# Side-chain swaps in an antibody Fv directed at a Chloroflexota nucleotidyltransferase

The target is a nucleotidyltransferase family protein from a Chloroflexota bacterium, or possibly one domain of it. The site combines a largely helical stretch, rich in aromatic and aliphatic side chains, with neighbouring loop and strand residues. The binder is an antibody Fv.

Target sequence: MGIDEVIGSKRQAVLDLAEKHGAKNLRVFGSVARGEAGPDSDIDLLVEWDMARISAWGGSRLDIELQHLLGRPVDITTENGLHWYIREQVLSEAVAL

Starting design: VH: EVQLVESGGGLVQPGGSLRLSCAASGYTSKYYAMNWVRQAPGKGLEWVGMIAPVFDDTRYNQKFKDRFTISVDKSKNTLYLQMNSLRAEDTAVYYCARQPLMGPIKGFQYWGQGTLVTVSS VL: DIQMTQSPSSLSASVGDRVTITCRASKTIDNLLAWYQQKPGKAPKLLIYSASNLQSGVPSRFSGSGSGTDFTLTISSLQPEDFATYYCQQDYSLPFTFGQGTKVEIK

Predicted complex (target, then binder):
């Protein structure tokens, strides 16, 4: 399964929820981006945080809210959160929402 | 709770072979590297190599690449180190260690307790 | 390969002392440095990652600083359980390399 099967008509809802949490420039990577996702595959998201809008709570609940919306676990990272060893591979497969 | 348990250490003669295993439990993310790190008695830590299973990518300290092979059985969540042509200087405690490749935490976050390999006549 | 040199190789200290261990890389590694504690017969334990970030469950008396080539681990008030060997490790390039270790002993 790829992005169309996993995200489908919820694309705008995903973007709206990301906006609410101060996340922008969303990209999907991993098995969903490659079209290889199974029924239990998590959704791997790459985001950019708008630091002017992020609370000082020490984290975002965006991953939890997206899991409720999409019915799958959602792993959220930034480019700087990618270990240098995998960064080029992840960025090359990433697909913009 | 991530847990790592090494096994397969023991006494082996020079020129012999041995396969170490590292059984892992408690994972949720597939973006990690599994590392083998060894420590000779009374000595420091030496990196042997690693595998990133999601990419089927294996890397070795060049010192070992001709004699040691790292593999993973993803269905058993088990890491292997095949050691061939063993020498006295390969005597060490061998650790497996898990390194996350995604998220804020860097470095070898989880370690097994190690398994002793003794290479002696 | 990036050489990691720790100083001192060993030290003796009393409970309550401030202890400083340094680690020097043979070339810049940005902030990609980790510190580990190892007690006899035990596996290493991650203390500090990315030069200055304290791993969960590590007491706040441990702190790390530095970037580039020069790094420091500080124990602000040494406790009995801190007598161990400490290793730095660069996470900048392969092969990953460790310092030779610093043994902290009771005086």

All structures and outcomes here are computed, and none is measured. Numbering is sequential along each chain and follows no antibody scheme. Binder residues are marked heavy or light, and unmarked residues belong to the target.

In the starting model, CDR-H1 meets F29 and D44, while CDR-H2 gathers around Y85, I86 and Q89. CDR-H3 runs along G81 and H83, and CDR-L3 meets H83 and W84. Each variant is built on the current lead, initially the starting design, and compared with it.

## 1. Heavy F55L/M102I

Heavy F55 in CDR-H2 rests against the target's I86 and Q89, and heavy M102 in CDR-H3 against F29 and T77. With both swapped for branched aliphatic residues, predicted affinity rises, and this variant becomes the current lead.

Heavy L55 lies against Y85 and I86, while heavy I102 only grazes T77, G81, L82 and I86. Compact hydrophobic groups may suit this surface, but the contacts do not clearly explain the gain or assign it to either swap.

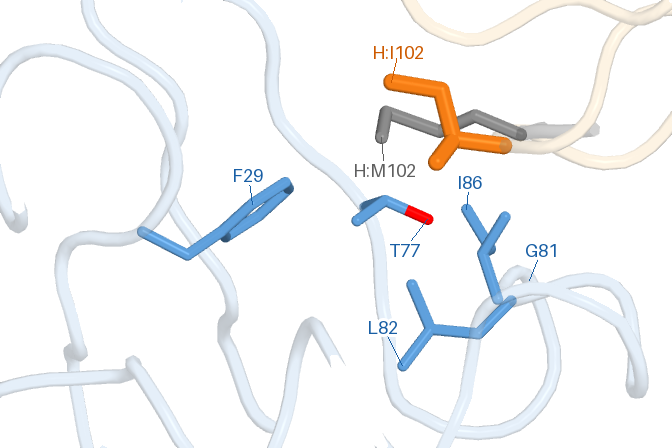
Heavy M102I near F29, T77, G81, L82 and I86, with the old side chain gray, the new one orange and target residues blue, as in all close-ups. The close-ups each come from a single predicted structure, whose polar contacts are dashed; the text goes by what most predictions agree on, which may be fewer bonds.

## 2. Heavy L101I

Heavy L101 in CDR-H3 forms a backbone-to-backbone hydrogen bond with H83 and sets its side chain against H83 and I86. With its isomer isoleucine in place, predicted affinity is far lower.

The model no longer places the Fv reliably. Since size and hydrophobicity are preserved, the position probably depends on leucine's particular shape.

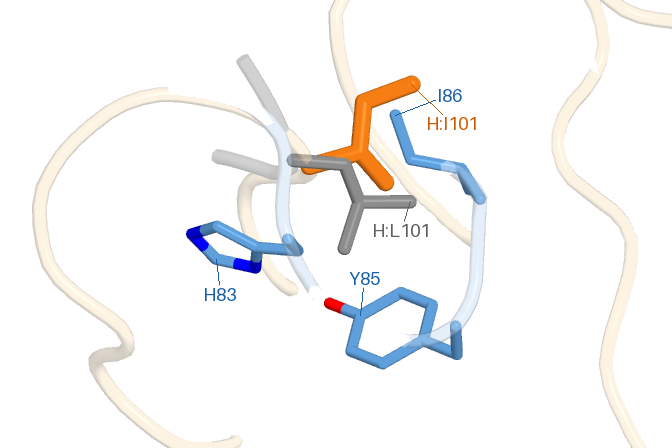
Heavy L101I with the target's H83, Y85 and I86.

## 3. Heavy A52L

Heavy A52 in CDR-H2 touches the target's Y85 with its methyl group. Enlarging it to leucine is disfavored by the calculation.

Heavy L52 still meets Y85, and heavy R59 gains a hydrogen bond to that tyrosine, while heavy L55 leaves Y85 and I86. Leucine may reach too far for the available space, although these shifts do not establish the cause.

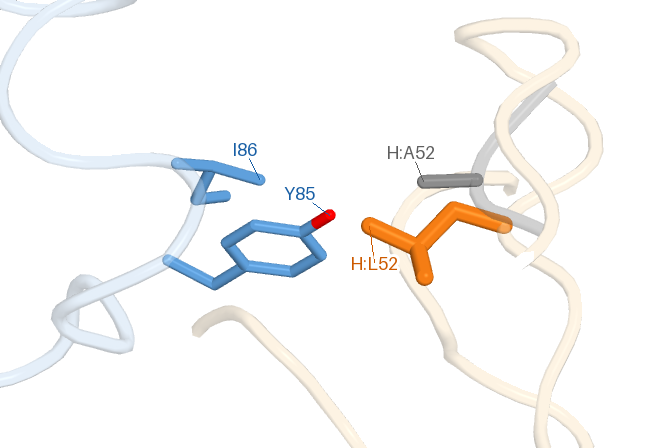
Heavy A52L beside the target's Y85 and I86.

## 4. Light D91W

Light D91 in CDR-L3 lies against H83 and hydrogen-bonds to it, and its backbone bonds to W84. When tryptophan takes its place, predicted affinity falls sharply.

No dependable binding geometry emerges. A bulky indole probably cannot fit where the short carboxylate meets the histidine, nor can it accept the same hydrogen bond.

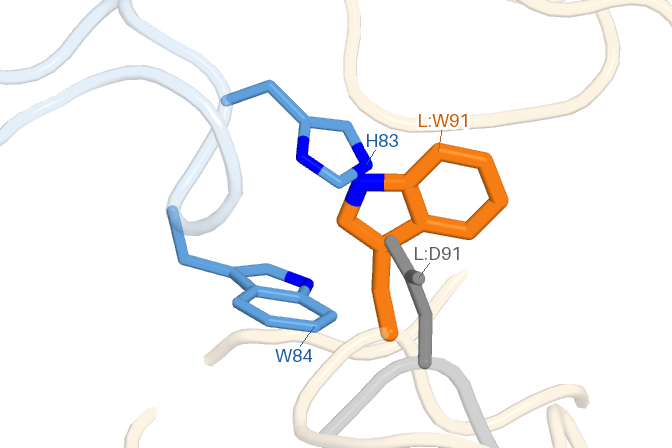
Light D91W with the target's H83 and W84.

## 5. Heavy K30L/Y31L

In the current lead's CDR-H1, heavy K30 only brushes S31 and D44, while heavy Y31 sits against F29 and D44. Turning both into leucine puts the variant far behind in the prediction.

The complex has no well-defined arrangement. Losing a positive charge and an aromatic ring beside the acidic D44 could be responsible, but the effects cannot be separated here.

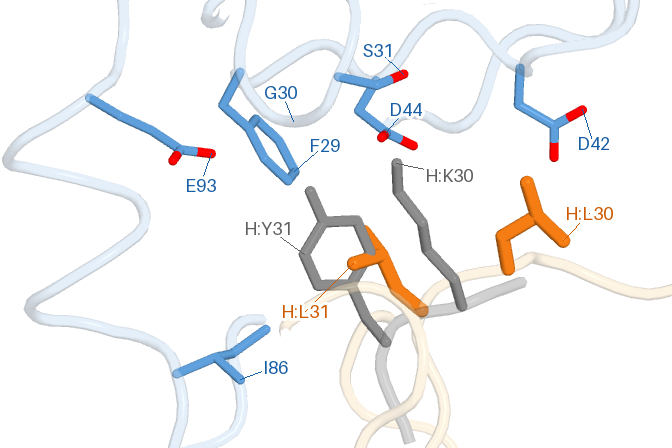
Heavy K30L/Y31L near the target's F29, S31 and D44.

## 6. Heavy S29A/L101T

Heavy S29 in CDR-H1 has no consistent contact with the target, whereas heavy L101 engages H83 and I86. With alanine and threonine at these positions, predicted affinity decreases steeply.

The Fv's placement becomes uncertain. Threonine is the likelier cause, being shorter and more polar than leucine, though the serine swap is not tested alone.

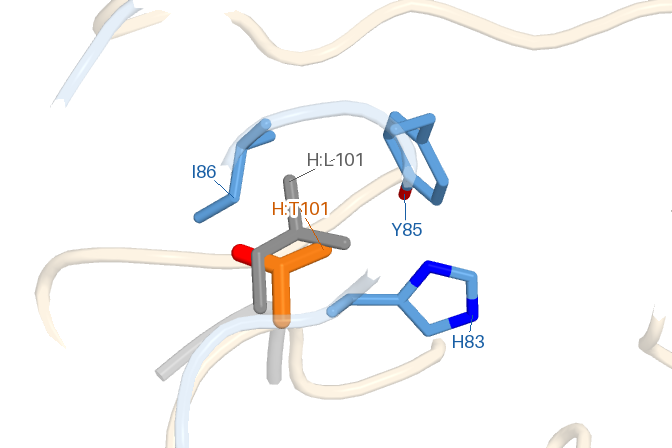
Heavy L101T with the target's H83, Y85 and I86.

## 7. Heavy A52L, light S93D

Heavy A52 touches Y85, and light S93 in CDR-L3 skims W84. The variant carrying leucine and aspartate comes out behind in the prediction.

Heavy L52 keeps the Y85 contact, and light D93 stays at the fringe of W84. Heavy R59 again bonds to Y85, while heavy L55 loses Y85 and heavy Y31 loses D44. The result resembles heavy A52L alone, so the added charge offers no evident rescue.

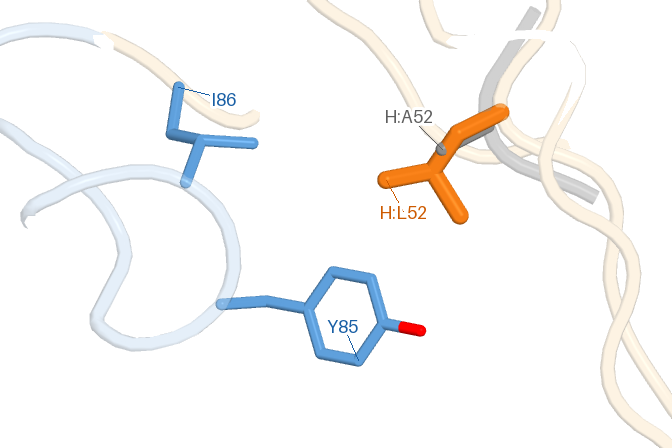
Heavy A52L near the target's Y85 and I86.

## 8. Heavy L55I, light Y92F

Heavy L55 lies against Y85 and I86, and light Y92 in CDR-L3 has only a glancing contact with W84. After swaps to isoleucine and phenylalanine, predicted affinity is essentially unchanged, and the current lead stays.

Heavy I55 retains both neighbours and reaches Q89, light F92 remains marginal, and light L94 settles against W84. Both positions seem to tolerate conservative changes, unless opposing effects cancel.

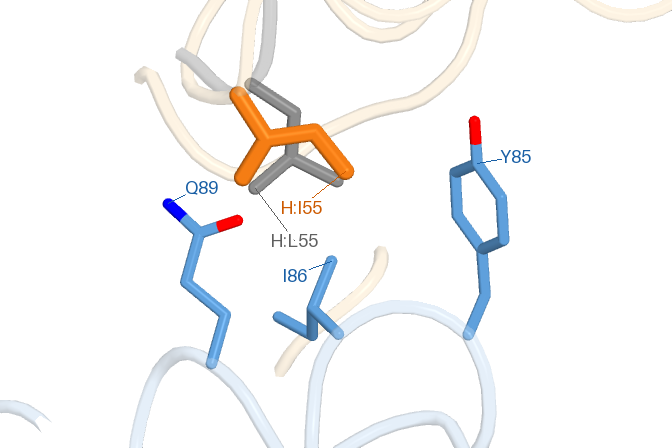
Heavy L55I with the target's Y85, I86 and Q89.

## 9. Heavy L101G

This swap removes the side chain that heavy L101 places against H83 and I86. It is strongly disfavored by the calculation.

The model finds no trustworthy pose. Glycine could in principle keep the backbone bond to H83, so the leucine side chain probably matters by filling space or steadying the loop.

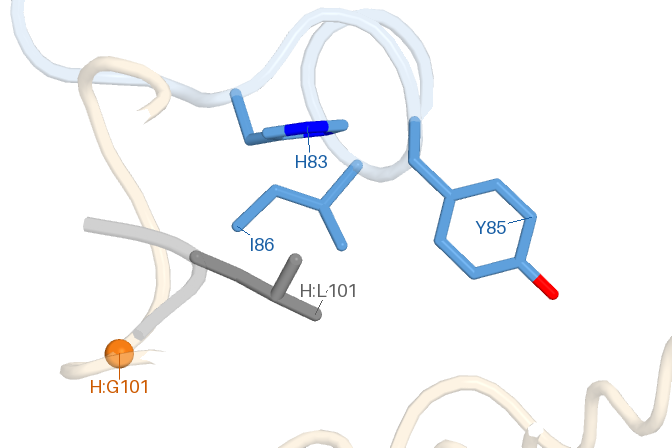
Heavy L101G laid onto the earlier design's pose, with the target's H83, Y85 and I86.

## 10. Heavy Y31V

The ring of heavy Y31 lies against F29 and D44. With valine there, predicted affinity is lower.

The docking is too uncertain to assign new contacts. A short aliphatic group probably cannot span the aromatic and acidic neighbours as tyrosine does, which may also bear on variant 5.

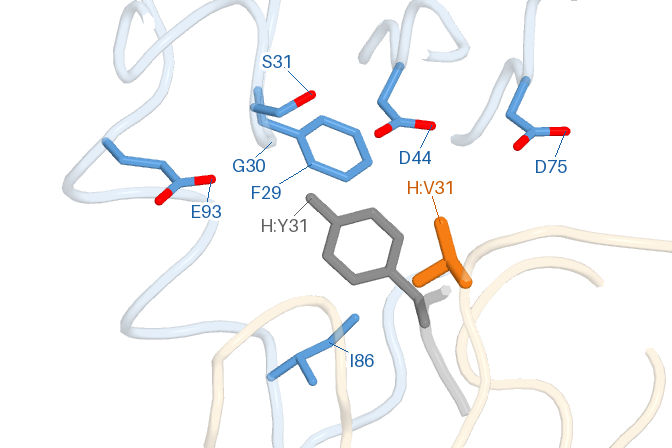
Heavy Y31V near the target's F29, G30, S31 and D44.

## 11. Heavy K30W

Heavy K30 makes slight contact with S31 and D44. On replacing it with tryptophan, predicted affinity falls.

Heavy W30 finds no lasting partner on the target, and heavy Y31 loses its contact with D44. This polar edge appears to offer little to a large ring, and the lysine's charge may help even at a distance.

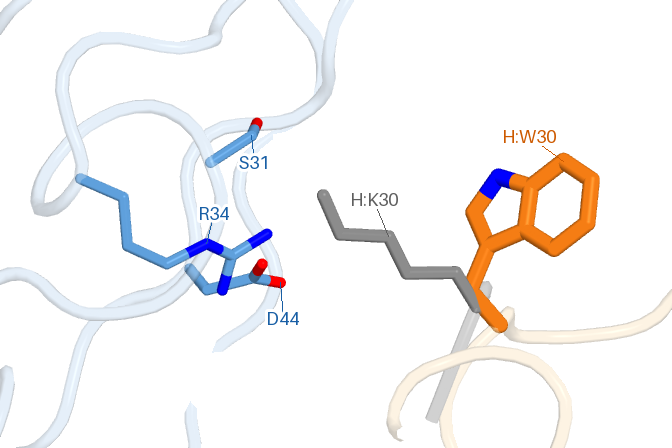
Heavy K30W with the target's S31, R34 and D44.

## 12. Heavy D57I/L101N

Heavy D57 in CDR-H2 both touches and hydrogen-bonds to Y85, and heavy L101 contacts H83 and I86. Swapping them for isoleucine and asparagine leaves predicted affinity much lower.

No reliable complex is obtained. One swap removes a hydrogen-bond acceptor, and the other puts an amide at a hydrophobic contact. Given the sensitivity of heavy position 101, this says little about heavy D57 itself.

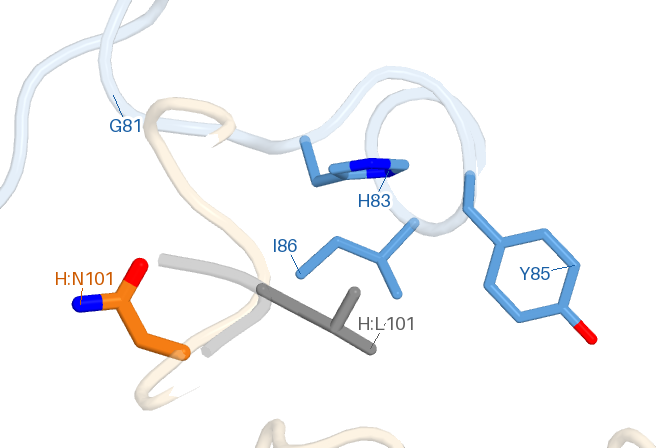
Heavy L101N laid onto the earlier design's pose, with the target's G81, H83, Y85 and I86.

## 13. Heavy S29A, light D91E

Heavy S29 lacks a steady partner, while light D91 bonds to H83 and, through its backbone, to W84. With alanine and glutamate substituted, predicted affinity falls by a wide margin.

The binding mode is again unresolved. Glutamate keeps the charge but adds a methylene, which suggests that the carboxylate's reach toward H83 matters. A contribution from heavy S29A cannot be excluded.

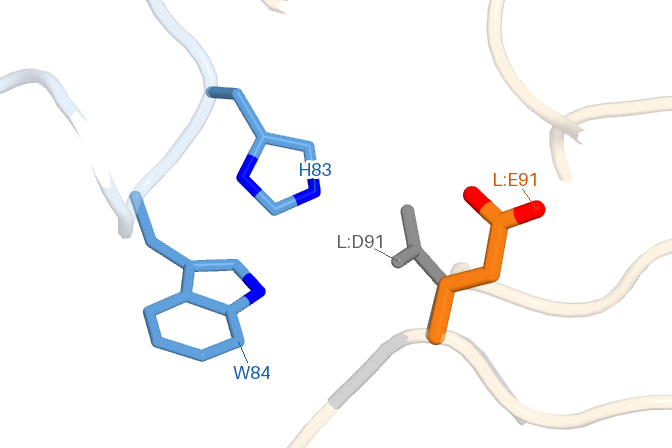
Light D91E with the target's H83 and W84.

## 14. Heavy Q99L/K106R

In CDR-H3, heavy Q99 hydrogen-bonds to H83, and heavy K106 to the backbone of N80 and G81. With leucine and arginine in their places, predicted affinity increases greatly, and the variant becomes the current lead.

Heavy L99 trades the hydrogen bond for nonpolar contact with H83. Heavy R106 bonds to the backbone of N80, G81 and L82 and also lies against H83. A guanidinium can serve several carbonyls at once, and this, with closer enclosure of the histidine, may outweigh the nearby like charge of R87. Neither swap is tested separately.

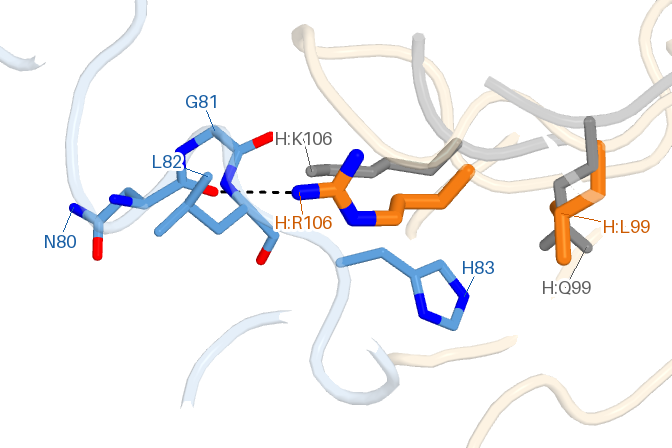
Heavy Q99L/K106R with the target's N80, G81, L82 and H83.

## 15. Heavy K30R/L101V

Heavy K30 grazes S31 and D44, and heavy L101 now touches Y85 as well as H83 and I86. The arginine and valine pair is heavily disfavored by the calculation.

Heavy R30 forms a salt bridge with D44 but approaches the positive R34. Heavy V101 keeps the backbone bond and the contacts with H83 and I86, though not Y85. These modest changes hardly explain so large a loss, but earlier variants cast suspicion on the removal of leucine.

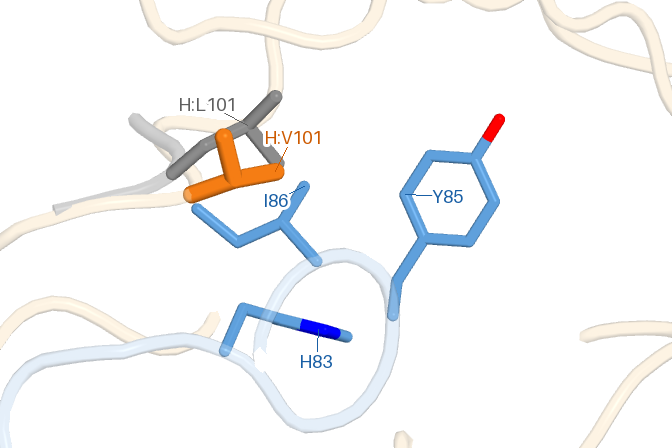
Heavy L101V with the target's H83, Y85 and I86.

## 16. Heavy G103Q, light L94K

Heavy G103 in CDR-H3 makes a backbone-to-backbone hydrogen bond with G81, and light L94 in CDR-L3 rests on W84. With glutamine and lysine introduced, predicted affinity decreases.

Heavy Q103 preserves the bond, but light K94 hardly reaches W84. The backbone of heavy I102 gains a bond to T77, and heavy R106 moves away from R87. Weaker hydrophobic contact with the tryptophan or strain at the former glycine could account for the loss.

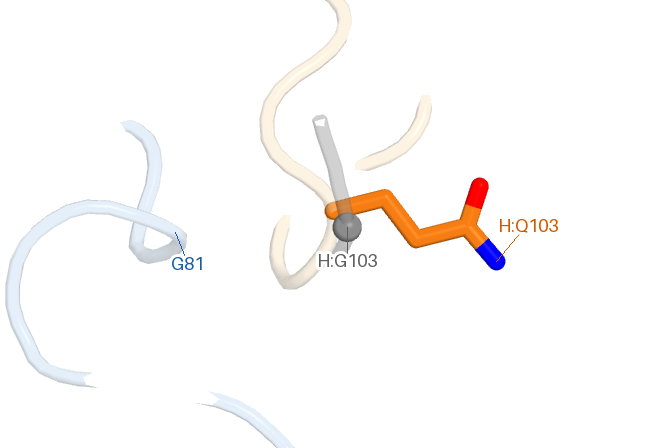
Heavy G103Q beside the target's G81.

## 17. Heavy Y31F/I102V

In the current lead, heavy Y31 lies against F29 and D44 and hydrogen-bonds to the latter, while heavy I102 brushes G81, L82 and I86. Trimming a hydroxyl from one and a methyl from the other leaves the variant far behind in the prediction.

Heavy F31 keeps both neighbours and adds I86, but cannot make the hydrogen bond. Heavy V102 grazes only G81 and L82. Either loss may contribute, although the size of the effect is not obvious from the contacts.

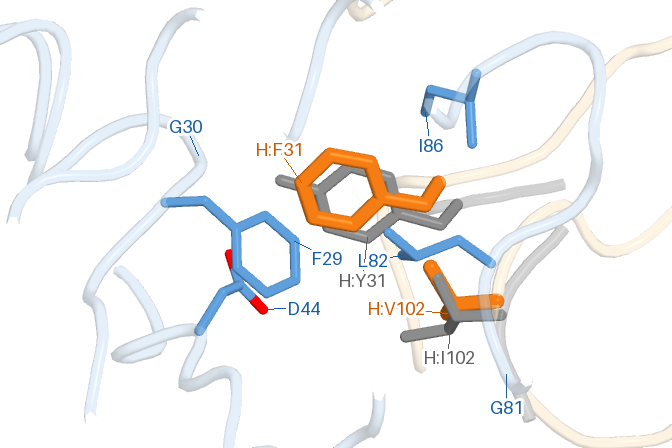
Heavy Y31F/I102V with the target's F29, D44, G81, L82 and I86.

## 18. Heavy A52V

Heavy A52 offers only a methyl group to Y85. With valine in its place, predicted affinity is higher, and this variant becomes the current lead.

Heavy V52 keeps the Y85 contact, while heavy L55 leaves Y85 and I86 and heavy L101 leaves Y85. The contacts alone do not explain the gain. Valine may fill a space that leucine overfills, although leucine was tried on an earlier lead.

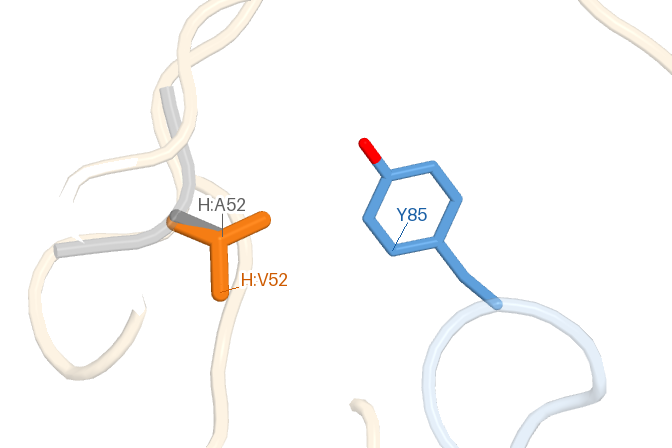
Heavy A52V beside the target's Y85.

## The final design

Variant 18 is the best overall, carrying heavy A52V/F55L/Q99L/M102I/K106R on an unchanged light chain. Its predicted affinity is far higher than that of the starting design, and the modelled interface is moderately confident.

Final design: VH: EVQLVESGGGLVQPGGSLRLSCAASGYTSKYYAMNWVRQAPGKGLEWVGMIVPVLDDTRYNQKFKDRFTISVDKSKNTLYLQMNSLRAEDTAVYYCARLPLIGPIRGFQYWGQGTLVTVSS VL: DIQMTQSPSSLSASVGDRVTITCRASKTIDNLLAWYQQKPGKAPKLLIYSASNLQSGVPSRFSGSGSGTDFTLTISSLQPEDFATYYCQQDYSLPFTFGQGTKVEIK

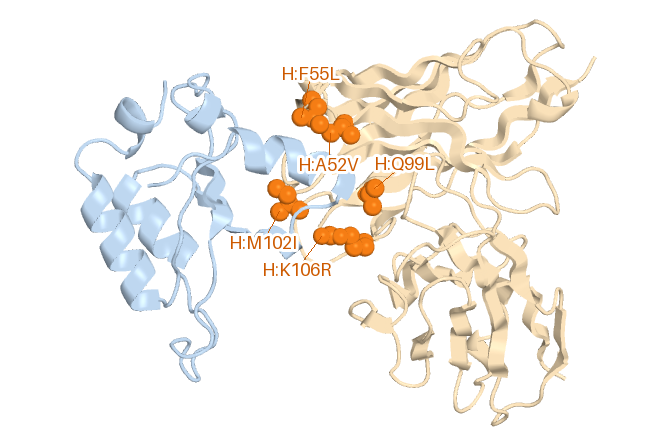
The whole final complex, with the target pale blue, the binder pale orange and side chains that differ from the start as orange spheres.

## What the predictions favor at this site

The interface centres on the target's H83 and its neighbours. The predictions favor leucine at heavy 101, against H83 and I86, and aspartate at light 91, bonding to H83 and W84. They also favor leucine at heavy 99 together with arginine at heavy 106, which flank the histidine while the arginine engages the adjacent backbone. Heavy G103 adds a backbone bond to G81.

Around Y85, the preference is for a compact hydrophobic residue, valine, at heavy 52. Heavy M50 and light L94 supply further nonpolar contact, and heavy D57 and R59 supply hydrogen bonds. Heavy 55 appears to accept leucine or isoleucine. Toward F29 and D44, the favored design has isoleucine at heavy 102, tyrosine at heavy 31 and lysine at heavy 30, the last forming a salt bridge with D44.

The calculations argue most consistently against replacing heavy L101, even with its isomer. They also disfavor a larger residue at light 91, leucine at heavy 52, tryptophan at heavy 30 and a small aliphatic residue at heavy 31. Paired swaps suggest, less firmly, keeping heavy G103, light L94 and the hydroxyl of heavy Y31. At the centre of this site, the predictions favor an exact fit in length and branching over mere chemical similarity.